The starting design is a 66-residue minibinder with three helices and a short C-terminal tail. It sits against a largely helical target, a subunit of the anaphase-promoting complex from asterid plants.

Target sequence: MSAYRTAARLFPGCHLPTLYIGMEYMRTHSFKLAEQFFMQAQVVCPSDPLVYNELGVVAYHMKEYKKAVWWFEKTLAHVPSSLSEMWEPTVVNLAHALRKLRRYNEAIIYYEKALALSTRSLSTYAGLAYTYHLQDNFTSAITYYHKALWLKPDDQFCTEMLTLALADECRLGIDPKVETIRSQLFG

Starting design: SKKEEVLQLGRDIVEEKEADPDVSEDSVERMKRALKELEKKAPSMTPLQVLQNVFEMLIKAQKLPL

Co-folded model of the target and the binder:
């Protein structure tokens, strides 16, 4: 909290101290209050993509995924067209929100854009794998779960989901001819 | 100076996050690297630009859960 007072003293009328308070409320899970502070910051500086980003983040925490997509898209519209690694988290978070809305093909596009910005992202590989898994594309899901596990071999989510994806692929791979032959021999 | 006070603000924020058990070591390390780069670039920046970069440092540190 002393950081807020220092920033507000040094920059009276600046929206960034207000944004910081909202971020601290968000960390303590006071999401509605955080949103109010972000909206205050937006009133003071209507065009700041940092504020749009935090509005998207708090909407995601409140499970308002359509609103989150809207804010994240607005964020990316207000940054330079050549995205830097700085905005890679926003691209990943947009993909997460699209996946939550079951807009899987769009989510995959944004996860792939995030990989172009940062090639060693556990969250991106895990997100791609999970999105393909939800589409019943088990082969692609397995590929990306393995990539995630190469980055972090002890990741529990990817380990468990890889096991499920392998089982799902195996179940789909049961050949009706093999089952018929087995029935004839043992039936 | 105003710029130096803002840089000290950035250092204080990182120290606070380092002491916070809810903030991962990976996030703290990312913030420390970003702060080091900011201190290197600060002579060519306005105080407001430095403040904006402090906030960008905080945004870079975390991604939402799946």
């Amino acid at each position: 909290m002393s950081a807020y007072r220092t920033a507000a003293r040094l920059f009276p009328g600046c929206h960034l101290p207000t944004l910081y308070i909202g971020m601290e409320y968000m960390r303590t899970h006071s999401f509605k209050l955080a949103e109010q502070f972000f909206m205050q910051a937006q009133v003071v500086c209507p065009s700041d993509p940092l504020v749009y980003n935090e509005l998207g983040v708090v909407a995601y925490h409140m499970k308002e995924y359509k609103k989150a997509v809207w804010w994240f898209e607005k964020t990316l519209a207000h940054v330079p067209s050549s995205l830097s690694e700085m905005w890679e988290p926003t691209v990943v978070n947009l993909a997460h929100a699209l996946r939550k809305l079951r807009r899987y093909n769009e989510a995959i596009i944004y996860y792939e854009k995030a990989l172009a910005l940062s090639t060693r992202s556990l969250s991106t590989y895990a997100g791609l794998a999970y999105t393909y898994h939800l589409q019943d594309n088990f082969t692609s899901a397995i590929t990306y779960y393995h990539k995630a596990l190469w980055l972090k071999p002890d990741d529990q989510f990817c380990t468990e989901m890889l096991t499920l994806a392998l089982a799902d692929e195996c179940r789909l791979g049961i050949d009706p001819k093999v089952e018929t032959i087995r029935s004839q021999l043992f039936g | 100076s105003k710029k130096e006070e803002v840089l000290q603000l950035g250092r204080d924020i990182v120290e606070e996050k380092e002491a916070d058990p809810d903030v991962s070591e990976d996030s703290v390390e990312r913030m420390k690297r970003a702060l080091k780069e900011l201190e290197k670039k600060a002579p060519s920046m306005t105080p407001l630009q430095v403040l904006q970069n402090v906030f960008e440092m905080l945004i870079k540190a975390q991604k939402l859960p799946l």

Binder helices 1 and 3 cover a mostly hydrophobic stretch that includes target F11, L16, Y20 and M23. In the tail, binder K63 pairs with target E88, L64 lies among target V57, Y60, H61, F72 and N93, and L66 reaches target F157.

All structures and outcomes here come from computational prediction, and none has been tested experimentally. Each design adds a mutation to the parent sequence, meaning the best design so far.

## Design 1: K60E

The K60E variant is predicted to gain a great deal of affinity. In helix 3, K60 rests on target M86, whereas E60 only grazes M86 and P89. The new contacts form elsewhere: binder R30 makes a salt bridge with target E85, Q52 hydrogen-bonds to target D48, and I59 meets target W87. Binder K17 loses its salt bridge to target E24.

The benefit may therefore be indirect, coming from how the surrounding side chains settle. K60E becomes the parent sequence.

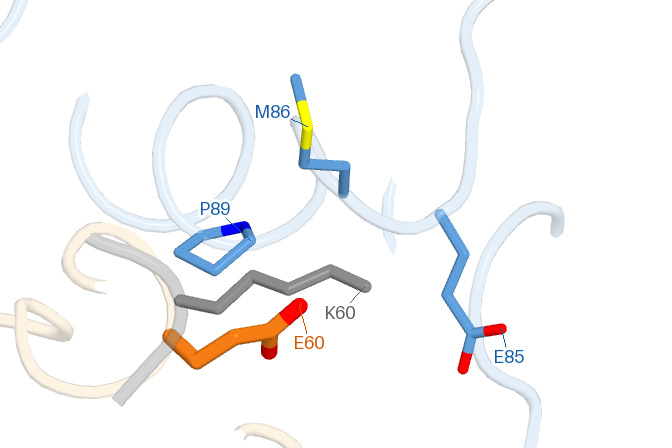
K60E near target E85, M86 and P89, with the old side chain in gray, the new one in orange and target residues in blue. Each close-up shows one of several predicted models, with close polar atoms joined by dashes; only those that persist from model to model count as bonds in the text.

## Design 2: Q52H

With Q52H, predicted binding is on par with the parent sequence. In helix 3, histidine preserves glutamine's hydrogen bond to target D48 and adds packing against target L16, D48 and L50. The extra contact brings no evident benefit, and Q52 stays.

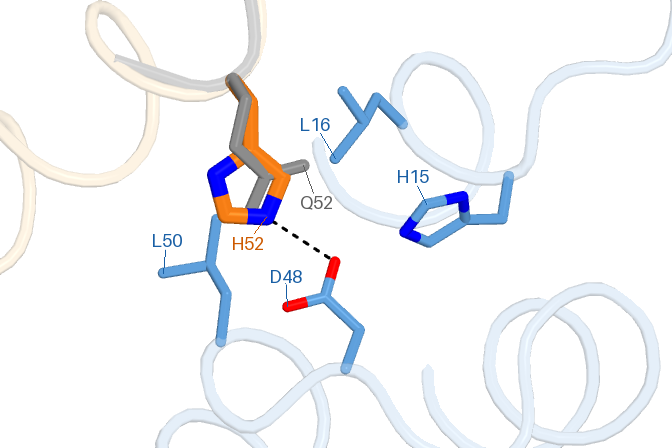
Q52H beside target H15, L16, D48 and L50.

## Design 3: Q52R

For Q52R, the computed binding call is unchanged. Arginine turns the hydrogen bond with target D48 into a salt bridge and touches target L50, while binder Q62 loses its hydrogen bonds to target N53 and E54. All three residues tried at position 52 can donate a hydrogen bond to D48, which may be why they fare alike. The parent sequence stands.

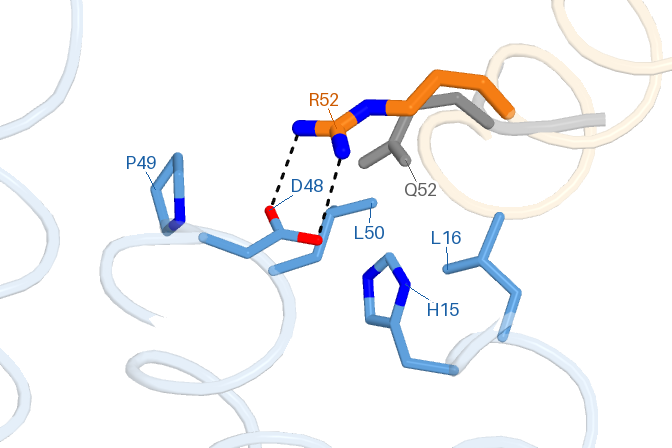
Q52R with target L16, D48 and L50 nearby.

## Design 4: I59F

Incorporating I59F is not expected to alter affinity appreciably. In helix 3, I59 contacts target L50, W87 and P89. Phenylalanine keeps L50 and W87, adds M23, E54 and M86, and makes a backbone hydrogen bond to target Y20. However, the salt bridges from binder E5 to target R9 and binder R30 to target E85 disappear. Gains and losses plausibly cancel, and I59 is retained.

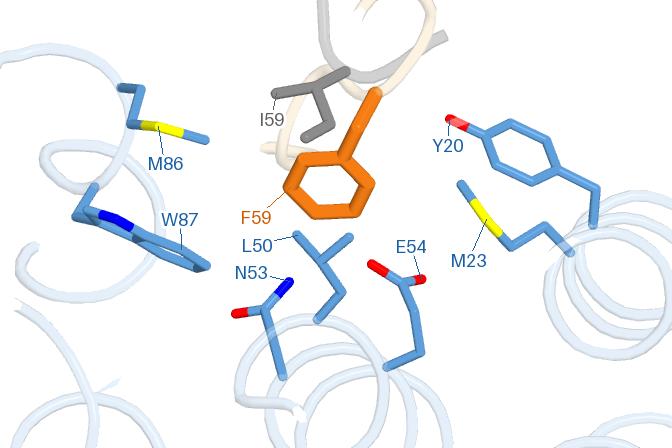
I59F among target Y20, M23, L50, E54, M86 and W87, with the old binder overlaid on the new pose.

## Design 5: L64D

The predicted verdict on L64D is greatly reduced binding. The tail's leucine nestles among target V57, Y60, H61 and F72, and its backbone hydrogen-bonds to target N93 and H96. Aspartate merely brushes P89 and N93. The whole binder shifts, and even distant K2 and E5 lose their links to target L10 and R9.

Burying a carboxylate in a largely nonpolar pocket means stripping away its water, which probably explains why it stays out. L64 is kept.

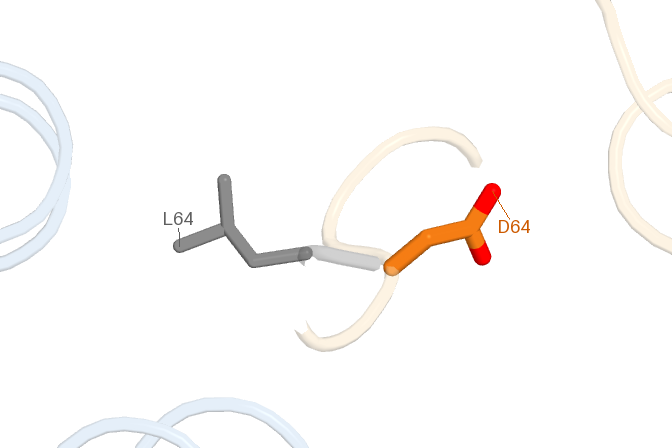
L64D, with the old binder overlaid on the new pose and no target residue close enough to draw.

## Design 6: E16W

The E16W variant is predicted to lose affinity. In the parent sequence, E16 of helix 1 lies close to the like charge of target E24, but also hydrogen-bonds to target Y20. Tryptophan gives up both and hardly reaches target S2 and A3. Relieving a repulsion seems a poor trade when it costs a hydrogen bond and leaves a large ring without a partner. E16 remains.

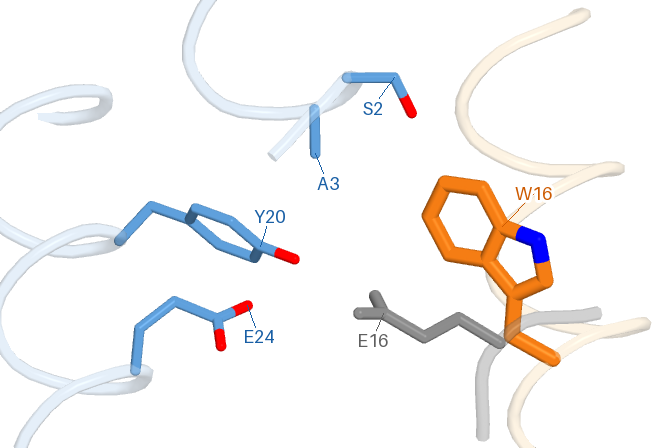
E16W near target S2, A3, Y20 and E24.

## Design 7: P65Y

With P65Y, modelled binding is weaker than that of the parent sequence. The backbone of P65, in the tail, hydrogen-bonds to target Y60. Tyrosine instead makes backbone hydrogen bonds to target H96 and S123, leans on L122 and A126, and hydrogen-bonds to D155. The pose moves, and binder E5 loses target R9 and L10.

Proline restricts the backbone, so it may hold the tail in a shape that suits the rest of the interface. It stays in place.

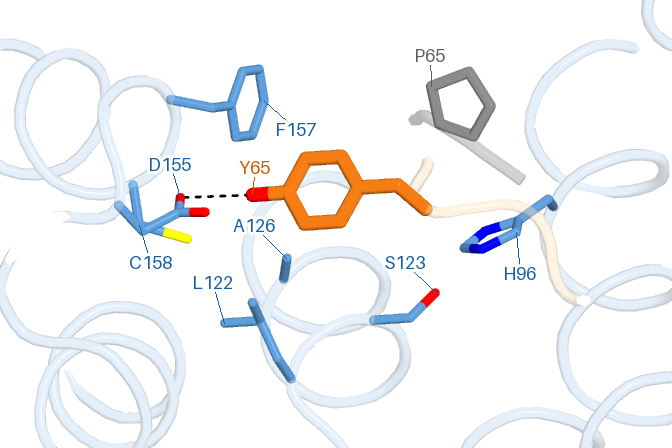
P65Y beside target H96, L122, S123, A126 and D155.

## Design 8: L9V

For L9V, the predicted call is unchanged binding. In helix 1, leucine touches target A3, and the shorter valine touches both A3 and T6. Leucine's extra length appears unnecessary, but shortening it offers no advantage, so the mutation is not adopted.

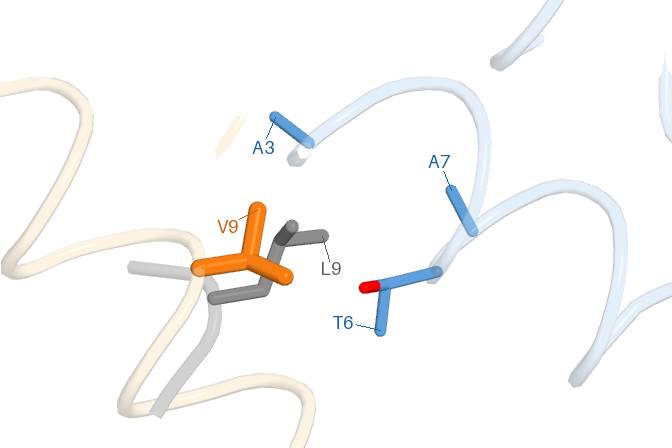
L9V facing target A3, T6 and A7.

## Design 9: V6F

Incorporating V6F is expected to reduce affinity. Valine in helix 1 packs against target F11, and phenylalanine extends this to target A3, T6 and A7. Meanwhile, binder K2 loses its contact with F11 and its hydrogen bond to the backbone of target L10. The ring may be too bulky to let the start of the helix sit closely. V6 is retained.

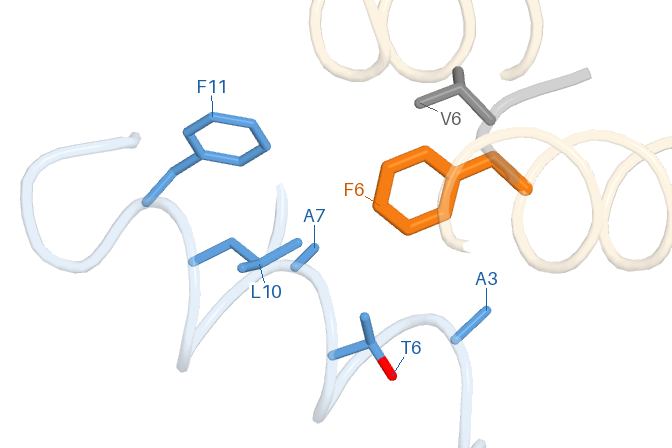
V6F against target A3, T6, A7, L10 and F11.

## Design 10: L58Y

The computed verdict on L58Y is reduced binding. Both side chains reach from helix 3 to target Y20 and M23, but with tyrosine, binder Q62 loses its hydrogen bonds to target N53 and E54, and K63 loses its bond to target S121. Crowding by the larger, more polar residue is a possible cause. The Q62 losses alone are an insufficient explanation, since Q52R tolerates them. L58 stays.

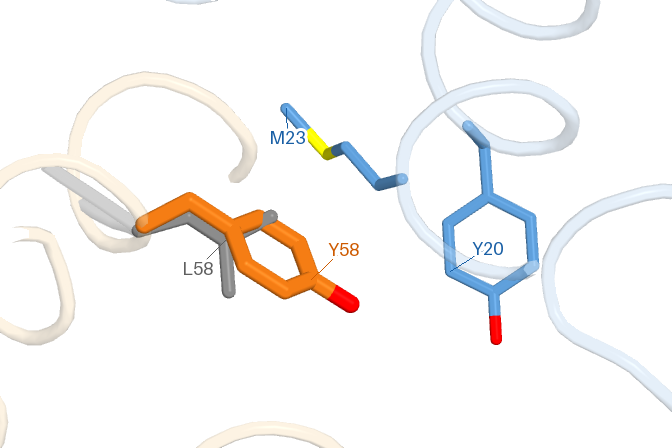
L58Y next to target Y20 and M23.

## Design 11: F55Y

The F55Y variant is predicted to lose affinity. Either ring lies between helix 3 and target L16 and Y20, and binder Q62 again gives up its bonds to target N53 and E54. The contacts do not settle the cause, but the added hydroxyl finds no hydrogen-bond partner on the target and may be costly to bury. F55 is kept.

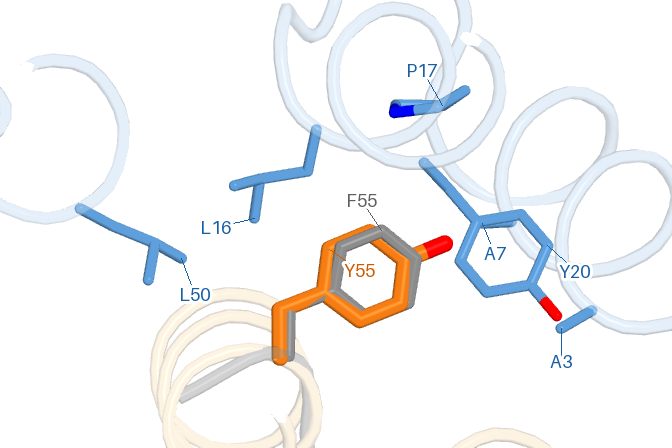
F55Y among target A7, L16, P17, Y20 and L50.

## Design 12: L64H

With L64H, predicted binding is weaker than that of the parent sequence. Like aspartate, histidine abandons leucine's pocket and its backbone bonds to target N93 and H96, only skimming P89 and N93 as the pose shifts. Two quite different polar residues now give the same picture, suggesting that this pocket favors a hydrophobic side chain. L64 remains.

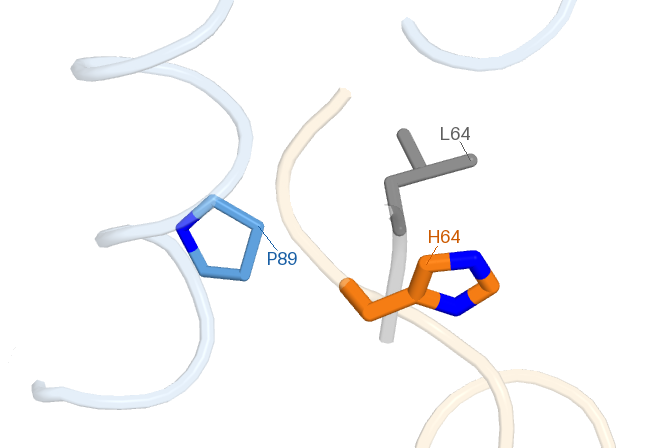
L64H near target P89, with the old binder overlaid on the new pose.

## Design 13: L9F

For L9F, the modelled call is unchanged binding. The side chain trades target A3 for Y20, and binder F55 gains target L19 and M23, while binder Q52 and Q62 lose hydrogen bonds. Position 9 thus seems to accept hydrophobic residues of varied size. The parent sequence keeps leucine.

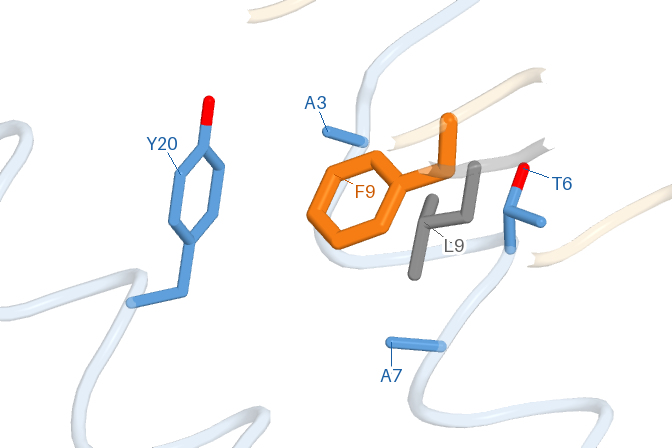
L9F with target A3, T6, A7 and Y20.

## Design 14: R33K

Incorporating R33K is predicted to leave affinity about the same. From helix 2, arginine forms a salt bridge with target E85, whereas lysine makes no lasting contact. That bridge apparently contributes little, as is common for ion pairs exposed to water. R33 stays.

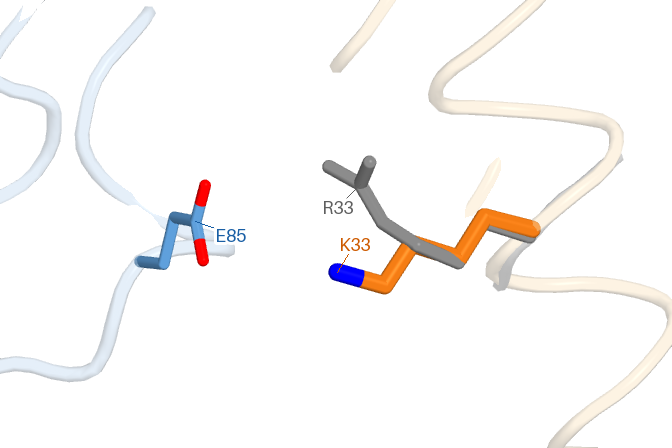
R33K near target E85.

## Design 15: Q62H

The predicted verdict on Q62H is improved binding. At the end of helix 3, glutamine hydrogen-bonds to target N53 and E54, and through its backbone to N93. Histidine gives up N53 but keeps the other bonds, and it packs against target M23, M26, E54 and V57.

The ring seems well suited to a site that mixes nonpolar surface with an acidic partner. This apparently outweighs the loss of binder K63's bond to target S121 and the closer approach of binder E60 to the like-charged target E88. Q62H is carried forward.

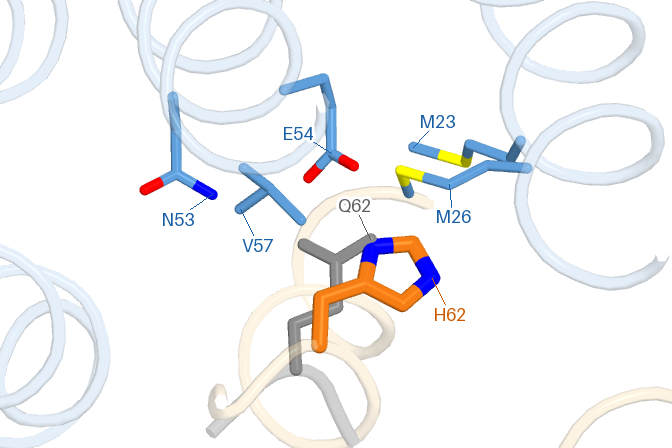
Q62H among target M23, M26, N53, E54 and V57.

## What the target favors

The best design overall combines K60E and Q62H. It has a confidently modelled interface and is predicted to bind far better than the starting design.

Final sequence: SKKEEVLQLGRDIVEEKEADPDVSEDSVERMKRALKELEKKAPSMTPLQVLQNVFEMLIEAHKLPL

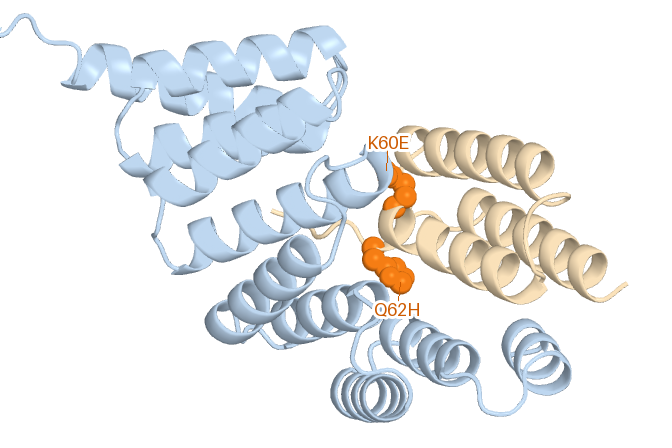
The final complex, with the target in pale blue, the binder in pale orange and the side chains that differ from the start as orange spheres.

The predictions favor a binder anchored by its tail, with leucine at 64 in the pocket around target V57, Y60 and F72, and proline at 65. Along the helices, they favor a compact valine at 6 against target F11, and phenylalanine at 55 and leucine at 58 over target L16, Y20 and M23. Position 62 does best with histidine, which both packs and hydrogen-bonds to target E54. Glutamate is preferred to lysine at 60 and to tryptophan at 16, despite acidic target neighbors.

Binder positions 9 and 59 tolerate the hydrophobic swaps tried, 52 accepts several hydrogen-bond donors, and 33 can spare its salt bridge. The changes to avoid, according to these predictions, are polar residues at 64, a bulky ring at 6, and tyrosine at 55, 58 or 65, even where a larger side chain reaches more of the target.